Designing a nanobody against a bacterial acylphosphatase

An arginine projects from a strand of this bacterial acylphosphatase, between a leucine and a valine and near a helix rich in charged side chains. Strand and helix together offer a nanobody a mixture of charges, nonpolar patches and exposed backbone. All structures here are computed, and every effect on binding is judged from those models rather than measured.

Target sequence: MRSVKLKIYGKVQGVYFRVHTQENARQLSLNGYVKNCPDGTVEALAEGDDKNVEAFIEWCRKGPIEASVLRVDIHESTVKNYSGFAILRD

Starting nanobody: EVQLVESGGGLVQPGGSLRLSCAASGRMIGIDFMGWYRQAPGKGRELVAGINLIGKRIGYADSVKGRFTISRDNAKNTLYLQMNSLRPEDTAVYYCAFVKVGRIGGRSLQYEYWGQGTLVTVSS

A model of the two together, with the target as the first chain:
């Protein structure tokens, strides 16, 4: 069981990043959230099986076809037992 | 380990130009990202410009696009930031950062190397 918080830089807002992230996380049975940040980045928290968390990180490095991911910052986090994977709008 | 030293900061009037340099030394194998960040008093550190070496992409913050240019000289292990048409809101300490991503036991690990910072003041 692993939890990571990612900060994703690049052309990542207004390109359906959050919707595709939620879909990928759900297919990987990961819980957490994704949100747009005021500084133009995307923040995602994903918790679940170690291999699936790693696959999620690699997906975020690519991003959806409309996005251009410049950098993904990875921070280890404590498991908080989120229910499902949500898009946060605040 | 990688050691970074910034230089080129100073006091400049609005509309002026500065060129920042970031000299890198140490083991450079595995660097995936090189970038310039800045931090104004009372604000968080923000990415200004970066080079993704894996995807071969260059990106800029919207606030500096068209005015700043990031470049590098691989032979000298040096990262540059050319800053033109400077504005008072560009006043900040500028930091260069290099990021290495490795894998141990199937887990991605991220190593960040930061310089000491160089102050840029844009004031009339």
């Amino acid at each position: 069981m692993r939890s990571v918080k990612l900060k994703i830089y690049g052309k990542v807002q207004g390109v359906y990043f959050r919707v595709h992230t939620q879909e990928n996380a759900r297919q990987l049975s990961l819980n957490g959230y994704v949100k747009n940040c005021p500084d133009g980045t995307v923040e995602a928290l994903a918790e679940g099986d170690d291999k699936n968390v790693e696959a999620f990180i690699e997906w975020c490095r690519k991003g959806p076809i409309e996005a251009s991911v410049l950098r993904v910052d990875i921070h280890e986090s404590t498991v908080k037992n989120y229910s499902g994977f949500a898009i946060l709008r605040d | 380990e990688v050691q970074l030293v910034e230089s080129g900061g100073g006091l400049v009037q609005p509309g002026g130009s500065l060129r920042l340099s970031c000299a890198a030394s140490g083991r450079m194998i595995g660097i995936d990202f090189m970038g310039w960040y800045r931090q104004a008093p009372g604000k968080g550190r923000e990415l200004v410009a970066g080079i993704n070496l894996i995807g071969k992409r260059i990106g800029y913050a919207d606030s500096v696009k068209g005015r700043f240019t990031i470049s590098r000289d691989n032979a000298k292990n040096t990262l540059y930031l050319q800053m033109n048409s400077l504005r008072p809101e560009d006043t900040a300490v500028y930091y260069c950062a290099f990021v290495k991503v490795g894998r141990i036991g199937g887990r991605s690990l991220q190593y960040e190397y930061w310089g000491q910072g160089t102050l840029v003041t844009v004031s009339s």

Numbering runs sequentially along each chain and follows no antibody scheme. The arginine is target Arg71, which at the start meets nanobody Phe33, Tyr37, Val99 and Glu112. The nanobody's CDR2 loop lies by target Val69 and Leu70, while CDR3 reaches the helix at Glu54, Glu58 and Arg61. Mutations always refer to the nanobody, and each mutant is compared with the baseline, the best design so far.

The first mutant is G55R+R103K. Gly55 in CDR2 has no steady contact, while Arg103 in CDR3 forms salt bridges with target Glu54 and Glu58. The pair seems favorable to predicted binding and becomes the baseline. Arg55 grazes target Arg61 and Lys62, and Lys103 keeps only the Glu54 bridge, so the contacts do not readily explain the gain.

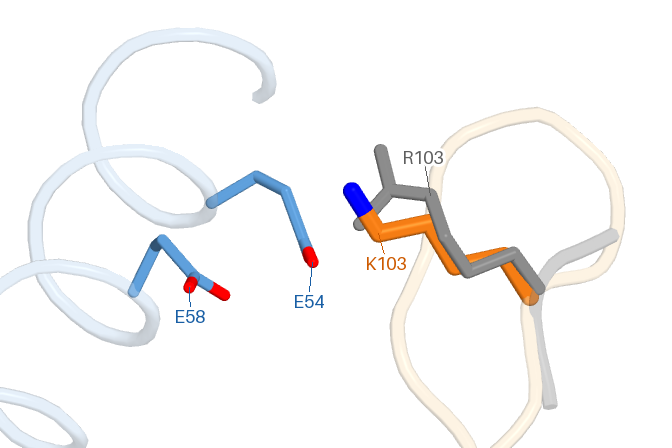
R103K beside target Glu54 and Glu58, with the old side chain gray, the new one orange and target residues blue. Each close-up shows one of several predicted models, with close polar atoms joined by dashes; the text follows the consensus of the predictions, so the two can differ.

In G30N+R55G+S108T, Gly30 of CDR1 starts without a partner, Arg55 brushes the helix, and Ser108 of CDR3 hydrogen-bonds to target Glu54 through backbone and side chain. This mutant is predicted to bind about as tightly as the baseline, which stands. Thr108 keeps those bonds and adds packing on target Ile74, but Asn30 and Gly55 find no partner and nanobody Gln110 leaves target Asp73. Small gains and losses may cancel.

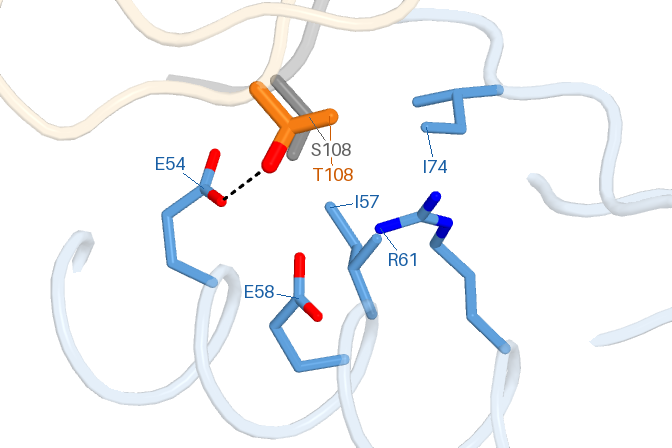
S108T among target Glu54, Ile57, Glu58, Arg61 and Ile74.

R55G+I58T+S108T repeats two of those mutations and replaces Ile58, a CDR2 residue at the fringe of target Leu70. The computed verdict is neutral for binding, and the baseline is unchanged. Thr58 stays peripheral and Thr108 again meets Ile74. Nanobody Asp32 gains a salt bridge to target Arg61, and Gln110 a hydrogen bond to the target's Val72 backbone, so extra contacts need not add up to a better design.

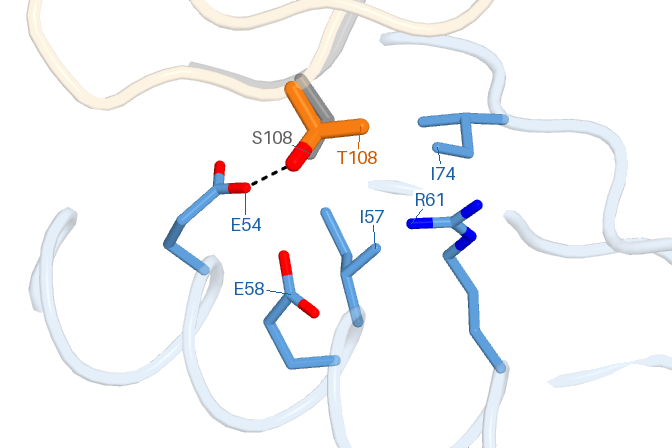
S108T near target Glu54 and Ile74.

D32E+S108T+Y111T alters the Glu54-bonded serine along with Asp32 in CDR1 and Tyr111 in CDR3, neither in steady contact in the baseline. Predicted binding is far stronger, and all three mutations are carried forward. Glu32 bridges to target Arg61, Thr108 adds a hydrogen bond to Glu58 and packs on Ile74, and Thr111 makes no contact. Nanobody Gln110 trades packing on Asp73 for a bond to the Val72 backbone. Glutamate's longer reach may help, though no mutation is tested alone.

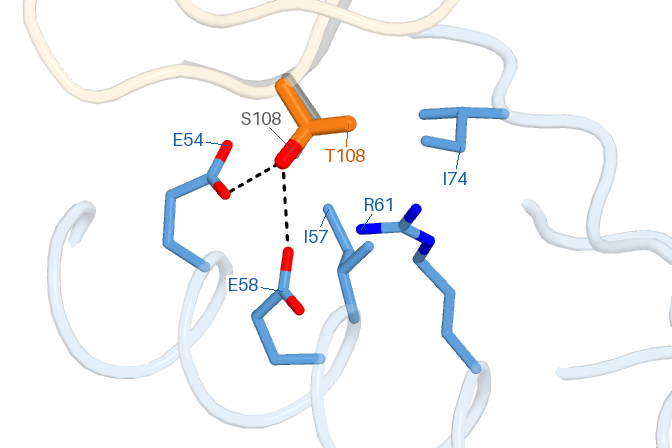
S108T with target Glu54, Glu58 and Ile74.

Next comes N52V+G59H+V101W. In CDR2, Asn52 packs on target Leu70 and hydrogen-bonds to its backbone, and Gly59 just reaches the same leucine; Val101 in CDR3 grazes target Arg61. With these mutations, the nanobody is expected to bind far less tightly. No reliable pose emerges, so new contacts cannot be read. Valine cannot supply the side-chain hydrogen bond, and the two large rings may crowd the interface.

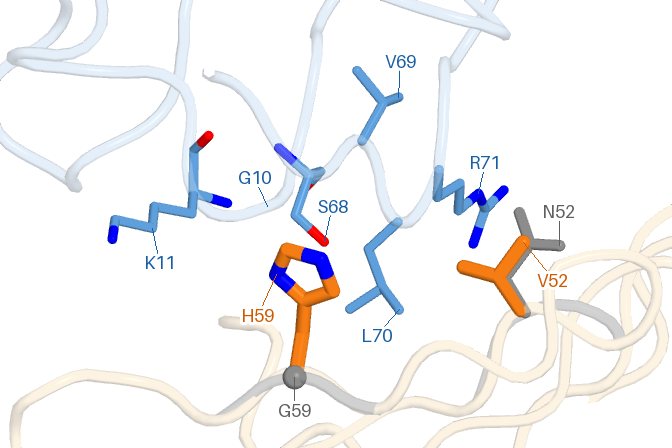
N52V and G59H laid onto the baseline pose, near target Val69, Leu70 and Arg71.

N52Y+G106S+E112Y changes the same asparagine and two CDR3 residues: Gly106, lightly touching target Glu54, and Glu112, which bridges to Arg71 but lies near the like-charged Asp73. The combination appears strongly unfavorable to predicted binding. Again the model cannot place the nanobody with confidence. Giving up both the asparagine and the charge partner of Arg71 plausibly unsettles its hold on the strand.

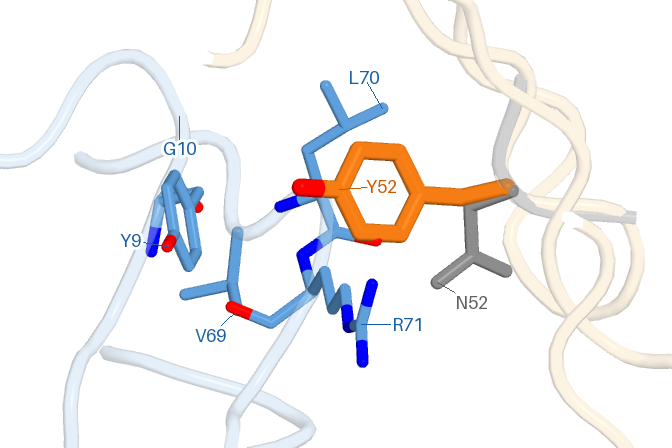
N52Y laid onto the baseline pose, near target Tyr9, Leu70 and Arg71.

G59Y+Q110L replaces the glycine beside target Leu70 and CDR3's Gln110, which packs on target Ile74 and hydrogen-bonds to the backbone of Val72 and Ile74. The mutant is predicted to bind much less tightly than the baseline. Tyr59 packs on Leu70 and Leu110 on Ile74, but the glutamine's bonds vanish, as does the bond from nanobody Arg57 to the Val69 backbone. Nonpolar packing seems a poor substitute for satisfying a strand's exposed polar groups.

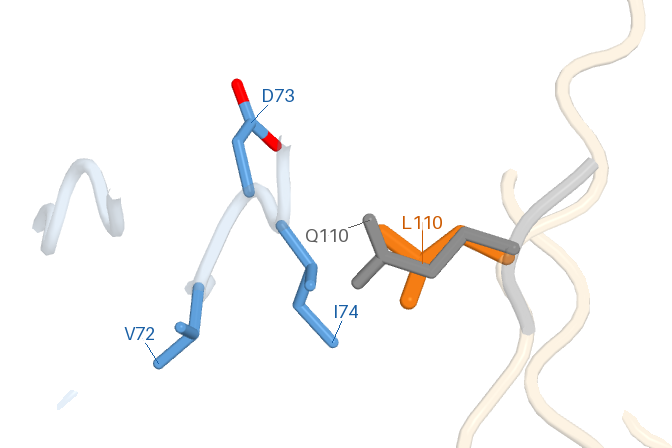
Q110L beside target Val72, Asp73 and Ile74.

E32T+N52E+T108A changes the partners of target Arg61, of Leu70, and of Glu54, Glu58 and Ile74, respectively. The model finds it strongly destabilizing for binding. Thr32 loses the salt bridge, Glu52 packs without the backbone bond, and Ala108 retains only its own backbone bond to Glu54. Nanobody Arg57 gains bonds to the helix backbone, but these apparently cannot offset so many losses.

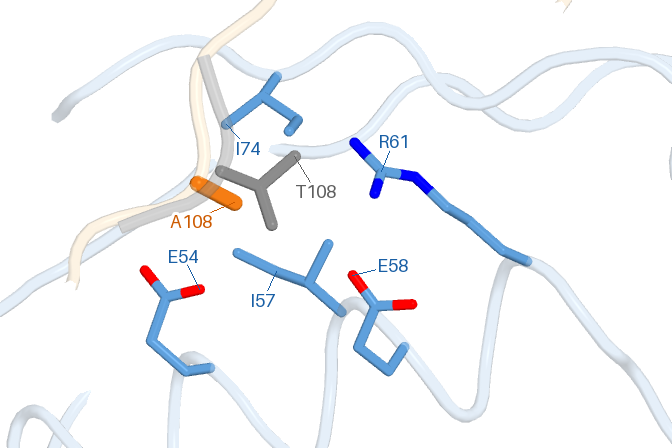
T108A facing target Glu54, Glu58 and Ile74.

In E32D+V99L+V101D, the glutamate paired with target Arg61 is shortened, and two CDR3 valines that skim Arg71 and Arg61 are replaced. Predicted binding is weaker. Leu99 packs on Arg71 and Asp101 bridges to Arg61, while Asp32 loses steady contact. Arg61 may be better served from position 32, although the leucine could also be responsible.

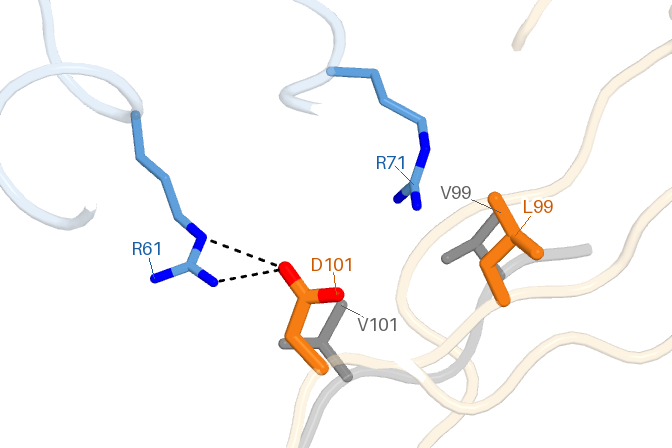
V101D and V99L with target Arg61 and Arg71.

G102Y+L109K changes two CDR3 residues with no steady target contact. With this pair, the nanobody is expected to bind more tightly, and it becomes the baseline. Tyr102 has no partner, Lys109 only approaches target Glu76, and nanobody Lys103 regains a bridge to Glu54. Added positive charge near an acidic surface, or a less flexible loop, might account for the gain.

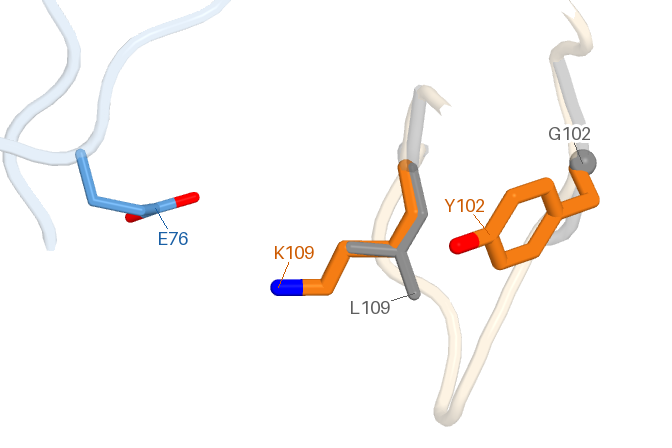
L109K and G102Y, shown with target Glu76.

G50I+R57G lies within CDR2, where Gly50 grazes target Leu70 and Arg57 packs on Ser68 and bonds to the Val69 backbone. The exchange seems unfavorable to predicted binding. Ile50 packs on Leu70 and Arg71, but Gly57 loses the arginine's contacts and nanobody Phe33 leaves Leu70. The isoleucine may simply displace an existing partner.

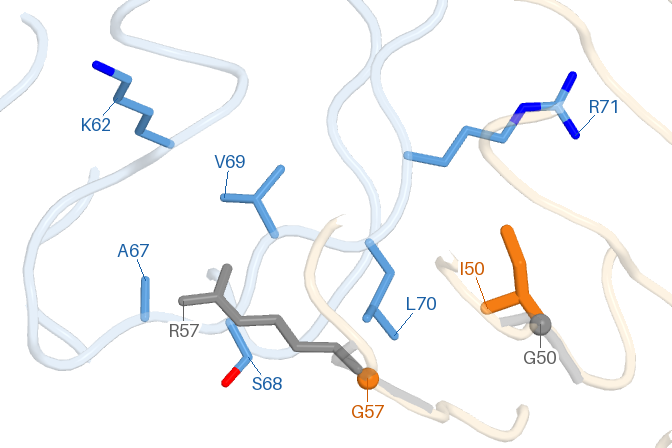
R57G and G50I along target Ser68, Val69, Leu70 and Arg71.

G50L+N52S replaces that same glycine and the asparagine bonded to the target's Leu70 backbone. This mutant is predicted to bind far less tightly than the baseline. Leu50 packs on Leu70 and Arg71, and nanobody Lys109 bridges to Glu76, but Ser52 hardly reaches the strand. Serine is polar yet probably too short, and no replacement tried at position 52 shows the asparagine's bond.

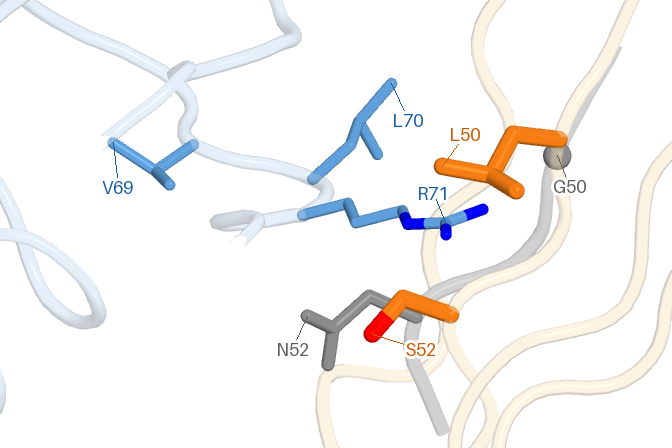
N52S and G50L next to target Val69, Leu70 and Arg71.

G50I+T108H combines the change beside target Leu70 with one at the threonine that meets Glu54, Glu58 and Ile74. The computed verdict is strongly destabilizing for binding. Ile50 packs as before, and His108 keeps the hydrogen bonds while packing on target Ile57, Glu58, Arg61 and Ile74. However, nanobody Arg57 leaves Ser68 and Lys103 leaves Glu54, suggesting that the added bulk shifts neighboring contacts.

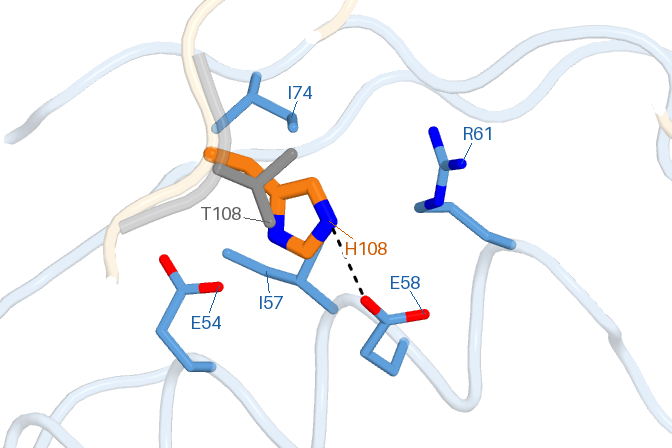
T108H among target Glu54, Ile57, Glu58, Arg61 and Ile74.

F33Y+R57Y+T108D alters CDR1's Phe33, packed on target Leu70 and Arg71, together with the Val69-bonded arginine and the same threonine. Predicted binding is much weaker. Tyr33 packs similarly, but Tyr57 lacks the backbone bond. Asp108 bridges to Arg61 while sitting close to Glu54 and Glu58, where repulsion is likely. Nanobody Glu32 also loses Arg61, Leu47 leaves target Tyr9, and Gln110 loses its Ile74 bond.

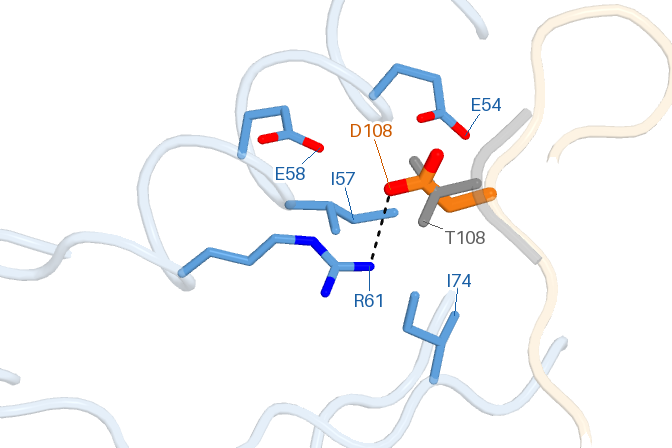
T108D with target Glu54, Glu58 and Arg61.

T108Q+Q110F changes two CDR3 residues that pack on target Ile74, one also bonded to the helix and the other to the strand backbone. With both, the nanobody is expected to bind far less tightly. Gln108 hydrogen-bonds to Glu54, Glu58 and Arg61 but leaves Ile74, and Phe110 packs on Asp73 and Ile74 without bonding. As with Leu110, unsatisfied backbone groups are a likely cost.

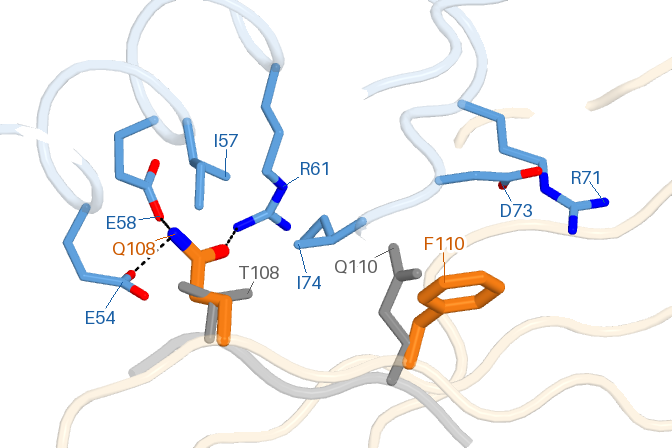
T108Q and Q110F with target Glu54, Glu58, Arg61, Asp73 and Ile74.

G30N+L53V+R55F changes Gly30 and CDR2's Leu53, both without steady contacts, and Arg55, which now packs on target Lys62. The set seems favorable to predicted binding and is kept. Asn30 and Val53 remain free of the target, while Phe55 packs on Arg61 and Lys62. Nanobody Arg57 gains a bond to the Lys62 backbone, and Thr108 gains Ile57 but loses Glu58. An uncharged ring may suit these long basic side chains better than another positive charge, though its effect is not isolated.

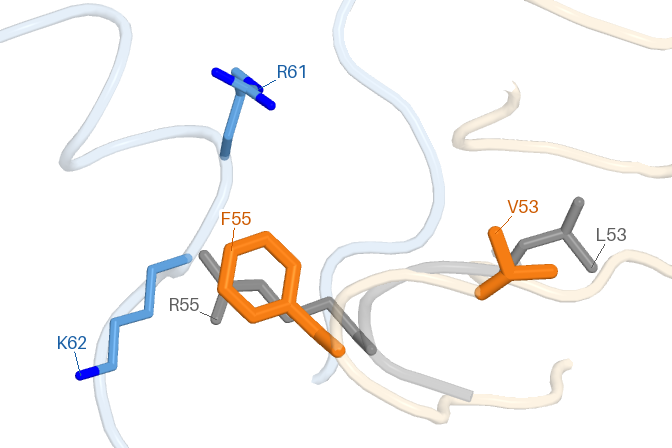
R55F and L53V, shown with target Arg61 and Lys62.

This mutant is the best overall, with a confidently modelled interface and far better predicted binding than the start. It carries G30N+D32E+L53V+G55F+G102Y+R103K+S108T+L109K+Y111T.

Final nanobody: EVQLVESGGGLVQPGGSLRLSCAASGRMINIEFMGWYRQAPGKGRELVAGINVIFKRIGYADSVKGRFTISRDNAKNTLYLQMNSLRPEDTAVYYCAFVKVYKIGGRTKQTEYWGQGTLVTVSS

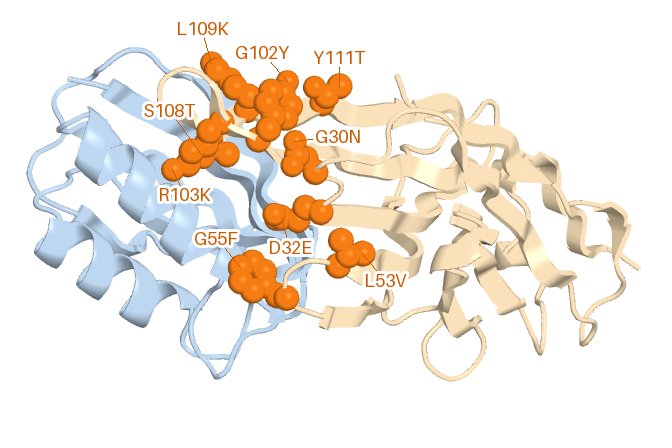
The final complex, with the target pale blue, the nanobody pale orange and side chains that differ from the start as orange spheres.

Along the target's strand, the predictions favor polar side chains that satisfy exposed backbone: nanobody Asn52 at Leu70, Arg57 at Val69, and Gln110 at Val72 and Ile74. Target Arg71 is held by packing from Phe33 and Val99, a hydrogen bond from Tyr37 and the charge of Glu112.

At the helix, they favor a glutamate at nanobody position 32 for target Arg61, an aromatic ring at 55 against Arg61 and Lys62, and a compact threonine at 108 that bonds to Glu54 while packing on Ile57 and Ile74. Nanobody Lys103 and Arg107 complement the target's acidic Glu58, Asp50 and Glu76.

They disfavor trading backbone hydrogen bonds for nonpolar packing, enlarging nanobody Gly50 or Gly59, and making position 108 larger, acidic or unable to bond through its side chain. Because every mutant combines several mutations, these preferences are inferences from the pattern as a whole.